# Reading a nanobody interface on nitrite reductase, one change at a time

## The surface on offer

The surface this binder covers is largely greasy, with a proline-rich stretch beside a strand whose backbone is open to pairing, and a few charged and polar side chains around the edge. It belongs to nitrite reductase from Lampropedia cohaerens, and the sequence shown may be one domain of it. The binder is a nanobody, a single antibody domain with three variable loops, CDR1 to CDR3. Structures and outcomes alike are computed, not measured: every verdict on binding here is a model's estimate.

Target: MHTVAPDPGTASAGWQPICPLAEIWLNTGVCALVQGRQIAIFHLPDGRLFAIDNYDPKSCANVLSRGILGDIAGEPVVASPIYKQHYQLRTGTCMEDEAITLRTYTVEVRDGVVWINV

Starting nanobody: QVQLQESGGGLVQAGGSLRLSCAASGRTFSIFFMGWFRKAPGKEREFVAAILLNGGTTYYADSVKGRFAFSRDNAKNTVYLQMNSLKPEDTAVYYCVATEFKLGSSGGREYQPYWGQGTQVTVSS

Residues are numbered sequentially along each chain. In the starting model, the nanobody's CDR1 and CDR2 cover target Pro20, while CDR3 pairs backbone to backbone with target Cys31 and Leu33. The starting nanobody is the first working design, and each step is compared with the working design of that moment.

## Along CDR3, and across to Pro20

Problem: Step 1 takes Thr99, in CDR3 near target Ile18. Would Thr99 to Phe leave the binder binding the target any differently from the working design?

Solution: Yes, far more weakly, by prediction. Thr99 makes only light contact with target Ile18, and with Phe the model no longer settles on a trustworthy complex, so there are no new contacts to read. The likely reason is size: a large ring replaces a small side chain. The change is dropped.

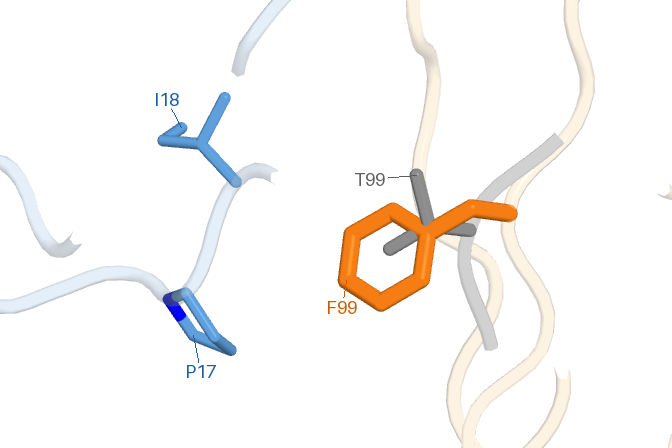
Thr99 to Phe beside target Pro17 and Ile18, with the old side chain in gray, the new one in orange and the target in blue. These views use one predicted model apiece and draw its polar contacts as dashes; the discussion ignores those that don't recur across predictions.

Problem: Step 2 combines Phe33 to Leu in CDR1, Tyr59 to Ala in CDR2, and Ser106 to Asn and Pro113 to Leu in CDR3. Is this variant worse at binding than the working design?

Solution: Yes, much worse, according to the model. Phe33 and Tyr59 both rest on target Pro20, Ser106 hydrogen-bonds to target Arg66, and Pro113 lies against target Val34. The new complex is too uncertain to show what replaces them. Losing aromatic surface may contribute, but the four changes can't be separated. The working design stays as it is.

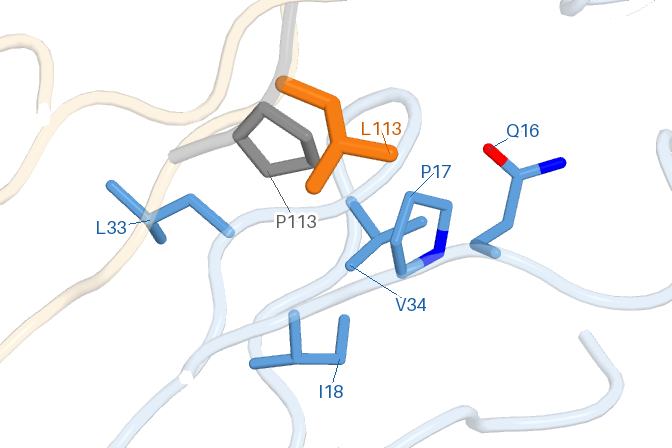
Pro113 to Leu, with target Gln16, Pro17, Ile18, Leu33 and Val34.

Problem: Step 3 turns to Glu110, in the stretch of CDR3 that runs along the target strand. Characterise the effect of Glu110 to Leu on binding to the target.

Solution: Favourable: predicted binding improves. Both side chains lie against target Cys31 and Leu33, so the neighbours are the same and the chemistry differs. Leu probably suits them better because it is greasy, whereas Glu brings a charge to a nonpolar spot. Leu110 joins the working design.

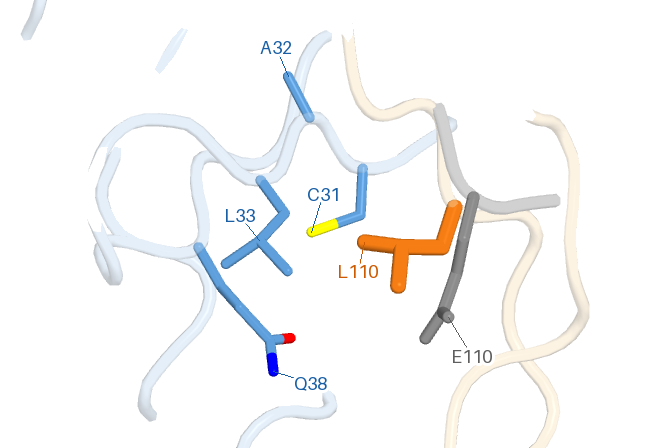
Glu110 to Leu, with target Cys31, Ala32, Leu33 and Gln38.

## The CDR3 tip near Arg66

Problem: Step 4 looks at Ser106, at the tip of CDR3. Will Ser106 to Gly let the binder engage the target more strongly?

Solution: No, about as strongly, in the model's estimate. In the working design, Ser106 reaches target Arg66 through a backbone hydrogen bond, and Gly106 keeps it. Since the contact doesn't depend on the side chain, removing that side chain plausibly costs little. Ser106 stays.

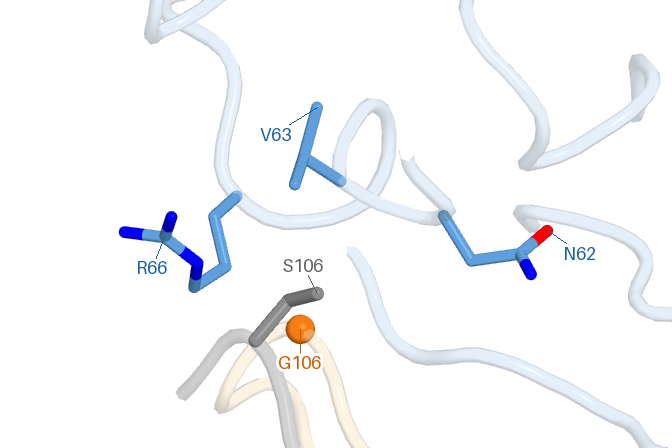
Ser106 to Gly, with target Asn62, Val63 and Arg66.

Problem: Step 5 moves two residues along, to Gly108. Would Gly108 to Gln leave the binder binding the target any differently from the working design?

Solution: Yes, more strongly, as predicted. Gly108 has no side chain to offer and only brushes target Arg66. Gln108 forms a hydrogen bond with target Gln38, and that added polar contact is a reasonable explanation for the gain. Gln108 is carried forward.

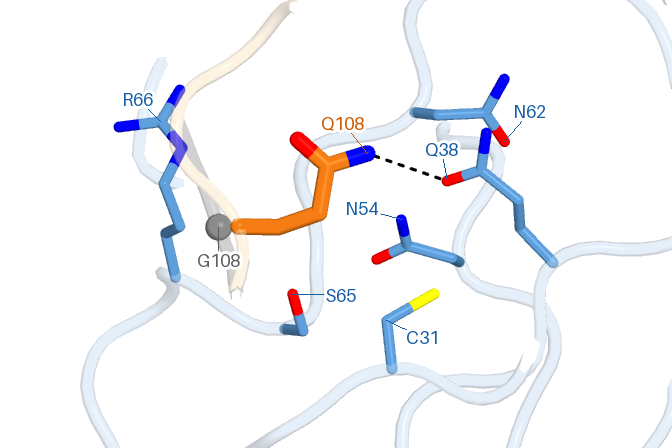
Gly108 to Gln, with target Cys31, Gln38, Asn54, Asn62, Ser65 and Arg66.

## The Pro20 patch and the loop tip

Problem: Step 6 goes to Leu52 in CDR2, above target Pro20. Is the Leu52 to Thr variant worse at binding than the working design?

Solution: No, the two are comparable in the prediction. Leu52 sits against Pro20, while the smaller Thr52 hardly reaches it. Two contacts elsewhere also go: binder Phe47 with target Trp115, and binder Val97 with target Pro17. These losses don't register in the outcome, and the contacts don't say why. Leu52 stays.

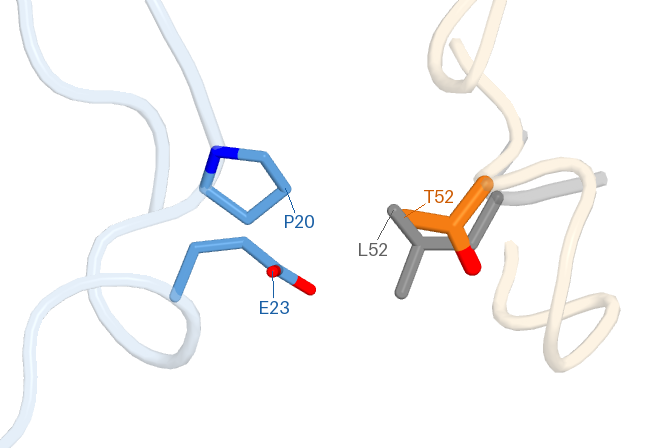
Leu52 to Thr, with target Pro20 and Glu23.

Problem: Step 7 returns to Ser106, now with Gln108 nearby. Characterise the effect of Ser106 to Gly on binding to the target.

Solution: Neutral: predicted binding is essentially unaltered. This time the backbone hydrogen bond to target Arg66 is lost. Gln108 also lets go of target Gln38 and instead hydrogen-bonds to target Asn54, Ser65 and the backbone of Asn62. One set of polar contacts may simply offset the other. The working design keeps Ser106.

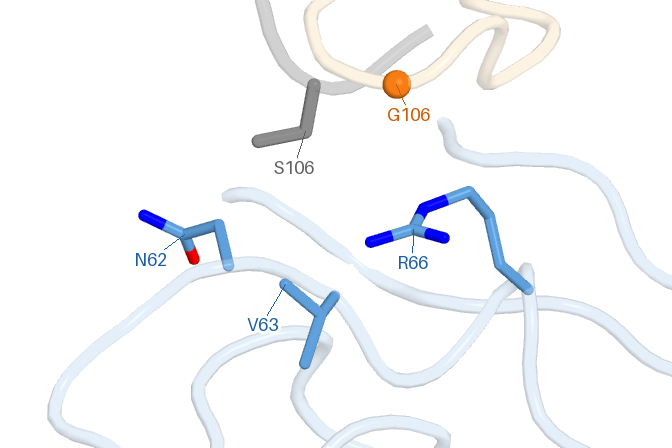
Ser106 to Gly in the design carrying Gln108, with target Asn62, Val63 and Arg66.

Problem: Step 8 combines Phe32 to Tyr in CDR1, Leu52 to Phe and Tyr59 to Asn in CDR2, and Tyr111 to Ser in CDR3. Will these changes let the binder engage the target more strongly?

Solution: No, far less strongly, the model expects. Phe32, Leu52 and Tyr59 all touch target Pro20, and Phe32 also meets target Glu23. Tyr111 covers target Ile18, Cys19 and Val30 while its backbone pairs with Cys31 and Leu33. No reliable complex emerges, so the replacements can't be read. Swapping the large Tyr111 for tiny Ser may well hurt, but no single change can be blamed. All four are dropped.

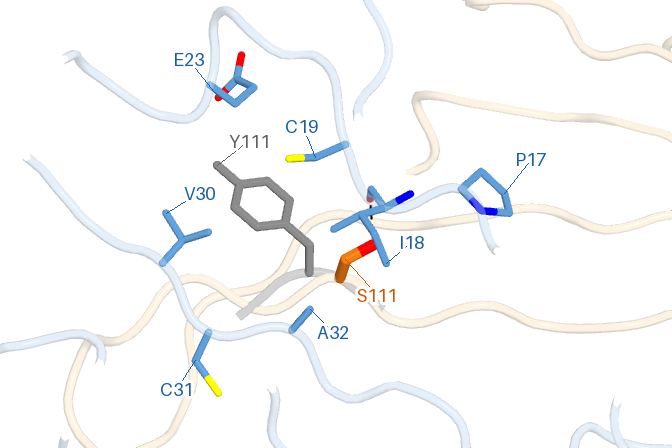
Tyr111 to Ser, with target Pro17, Ile18, Cys19, Glu23, Val30, Cys31 and Ala32.

## CDR3 against the target strand

Problem: Step 9 makes Tyr59 to Phe in CDR2, with Ser106 to Leu, Leu110 to Val and Gln112 to Val in CDR3. Would this set leave the binder binding the target any differently from the working design?

Solution: Yes, more weakly, by the model's reckoning. Phe59 still covers target Pro20, Leu106 keeps the backbone hydrogen bond to target Arg66, and Val112 stays on target Leu33. Val110 holds on to Cys31 but loses Leu33, and Gln108 loses its bond to target Gln38. Thr99 gains a hydrogen bond to the backbone of target Ile18. Val's shorter reach at position 110 may matter, though the set doesn't isolate it. The working design is unchanged.

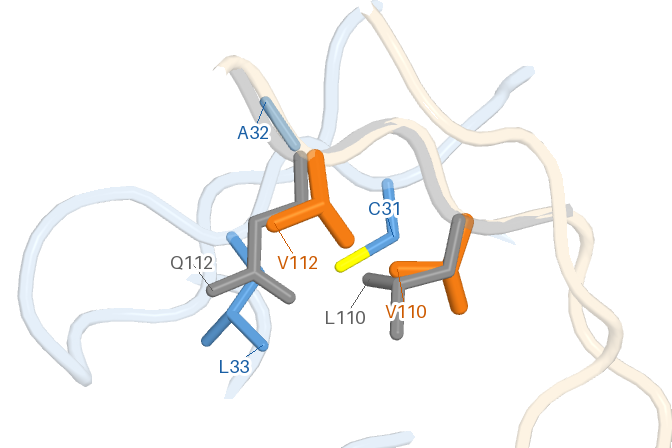
Leu110 to Val and Gln112 to Val, with target Cys31, Ala32 and Leu33.

Problem: Step 10 revisits position 99. Is the Thr99 to Met variant worse at binding than the working design?

Solution: Yes, much worse, as modelled. Thr99 only grazes target Pro17 and Ile18, whereas Met99 presses on Ile18. Binder Glu44 even gains a salt bridge with target Arg110. But Phe32 comes off target Pro20, Phe33 off Val113 and Phe47 off Trp115. The longer side chain probably crowds the site and disturbs the fit around it. Thr99 remains.

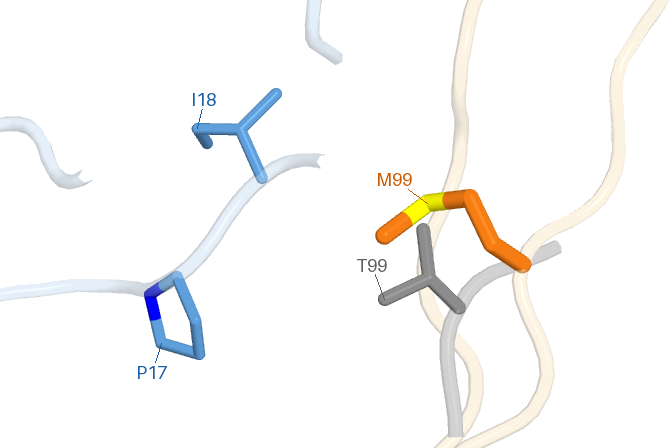
Thr99 to Met, with target Pro17 and Ile18.

Problem: Step 11 joins Leu52 to Phe in CDR2 with Val97 to Ile, Gln108 to Thr and Pro113 to Ala in CDR3. Characterise the effect of these changes on binding to the target.

Solution: Unfavourable: predicted binding suffers badly. The old residues meet target Pro20, Pro17, Gln38 and Val34 respectively, with Gln108 using a hydrogen bond. The model can't place the new complex with confidence, so the contacts don't show which change does the damage. None is kept.

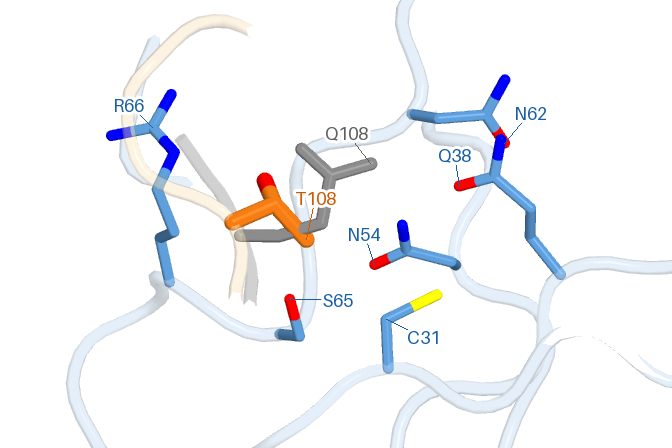
Gln108 to Thr, with target Cys31, Gln38, Asn54, Asn62, Ser65 and Arg66.

Problem: Step 12 tests Tyr111 by itself. Will Tyr111 to Leu let the binder engage the target more strongly?

Solution: No, far less strongly, in the prediction. Leu111 keeps the contacts with target Ile18, Cys19 and Val30, and the backbone pairing with Cys31 and Leu33. Leu52 gains target Glu23, and Thr99 a hydrogen bond to the backbone of Ile18. Meanwhile Phe32 loses target Pro20, Phe33 loses Val113 and Val97 loses Pro17. Leu is greasy but lacks Tyr's aromatic ring and hydroxyl, which may be what the site misses. Tyr111 stays.

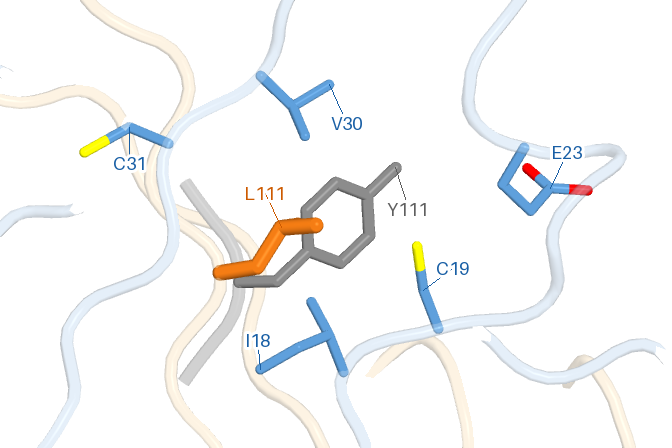
Tyr111 to Leu, with target Ile18, Cys19, Glu23, Val30 and Cys31.

Problem: Step 13 repeats the first change in the current working design. Would Thr99 to Phe leave the binder binding the target any differently?

Solution: Yes, far more weakly, the model predicts. Here the contacts can be read: Phe99 lies firmly on target Pro17 and Ile18, but Leu52 and Tyr59 come away from target Pro20, and Val97 from Pro17. As with Met, the added bulk seems to gain a local contact at its neighbours' expense. Thr99 is retained.

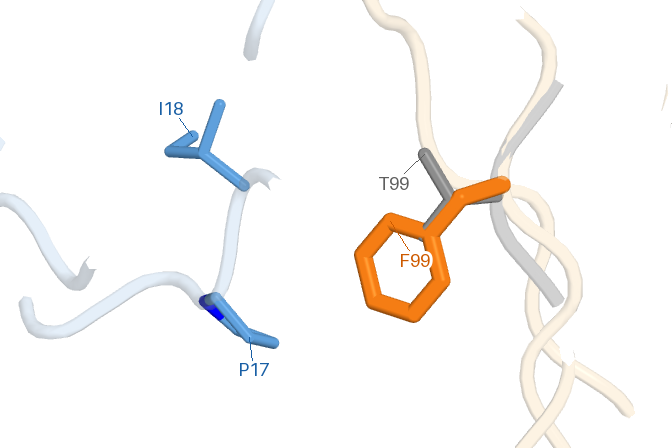
Thr99 to Phe in the design carrying Gln108 and Leu110, with target Pro17 and Ile18.

## CDR1 and CDR3 together

Problem: Step 14 combines Phe32 to Tyr and Phe33 to Leu in CDR1 with Arg109 to Lys and Leu110 to Met in CDR3. Is this variant worse at binding than the working design?

Solution: Yes, much worse, by prediction. Tyr32 adds a hydrogen bond to target Glu23, but Leu33 loses Val113. Lys109 keeps the bond to the backbone of Glu23 and loses those to Thr28 and the backbone of Gly29. Met110 trades target Leu33 for Gln38, and Gln108 loses Gln38. Lys has fewer hydrogen-bonding groups than Arg, a plausible part of the cost, but the changes come together. The working design stands.

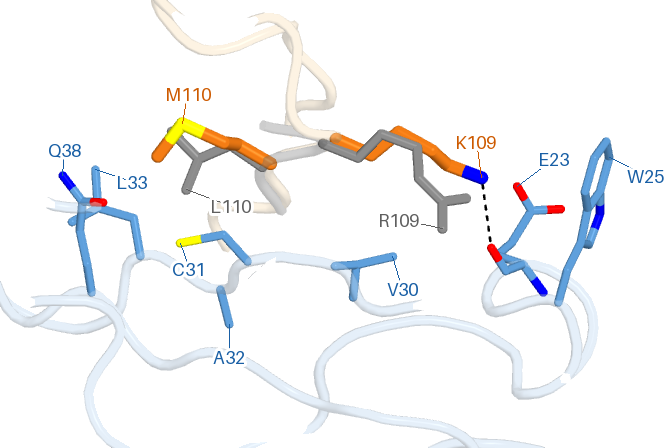
Arg109 to Lys and Leu110 to Met, with target Glu23, Trp25, Val30, Cys31, Ala32, Leu33 and Gln38.

Problem: Step 15 combines Phe33 to Met in CDR1, Leu52 to Thr in CDR2, and Gly104 to Leu and Ser106 to Gly in CDR3. Characterise the effect of this set on binding to the target.

Solution: Favourable: predicted binding improves. Met33 keeps target Pro20 but gives up Val113, Thr52 barely meets Pro20, and position 104 has no steady target contact before or after. Gly106 loses its bond to Arg66. Gln108 leaves Gln38, hydrogen-bonds to Asn54 and the backbone of Asn62, and settles on Val63. Those new contacts may help, but the gain belongs to the set as a whole. All four changes enter the working design.

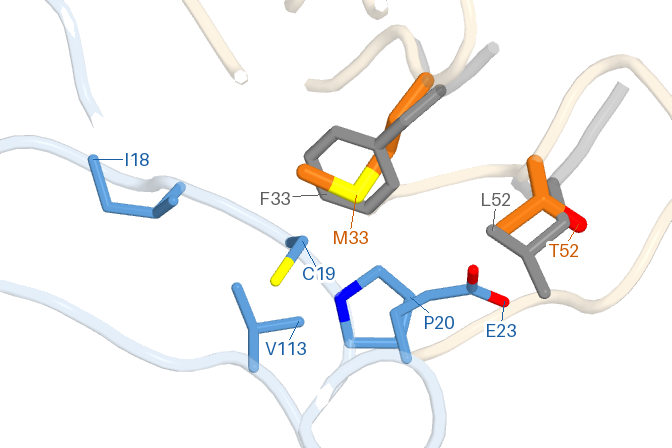
Phe33 to Met and Leu52 to Thr, with target Ile18, Cys19, Pro20, Glu23 and Val113.

This is the best design overall, predicted to bind far better than the starting nanobody, with a moderately confident interface. It carries Met33, Thr52, Leu104, Gly106, Gln108 and Leu110.

Final design: QVQLQESGGGLVQAGGSLRLSCAASGRTFSIFMMGWFRKAPGKEREFVAAITLNGGTTYYADSVKGRFAFSRDNAKNTVYLQMNSLKPEDTAVYYCVATEFKLLSGGQRLYQPYWGQGTQVTVSS

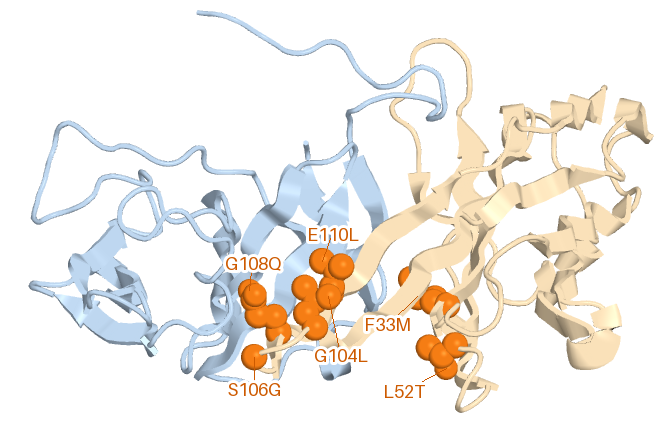
The whole final complex, with the target in pale blue, the binder in pale orange and the side chains that differ from the start as orange spheres.

## What this target wants from a binder

The predictions favor a CDR3 that lies along the target strand and matches its greasy character. At position 110, Leu is preferred to Glu against target Cys31 and Leu33; Val and Met appear only in weaker combinations. Position 111 wants Tyr, since Leu alone is predicted to cost a great deal despite keeping the same direct contacts. Arg109 looks worth keeping for its many hydrogen bonds, though Lys is never tested alone.

Position 99 should stay small: Phe and Met are each predicted to be very damaging. At the loop tip, position 108 rewards a polar side chain that can hydrogen-bond, as Gln does, while position 106 seems to need no side chain, since Gly changes little on its own.

Around target Pro20, Phe32 and Tyr59 are the safer choices, but their replacements are tried only in groups. Position 52 tolerates Thr, while Phe appears there only in failing sets. Met33 belongs to a successful set and Leu33 to two poor ones, so neither is settled.

The main things to avoid are bulk at position 99, a charge facing the greasy strand, and the loss of Tyr111.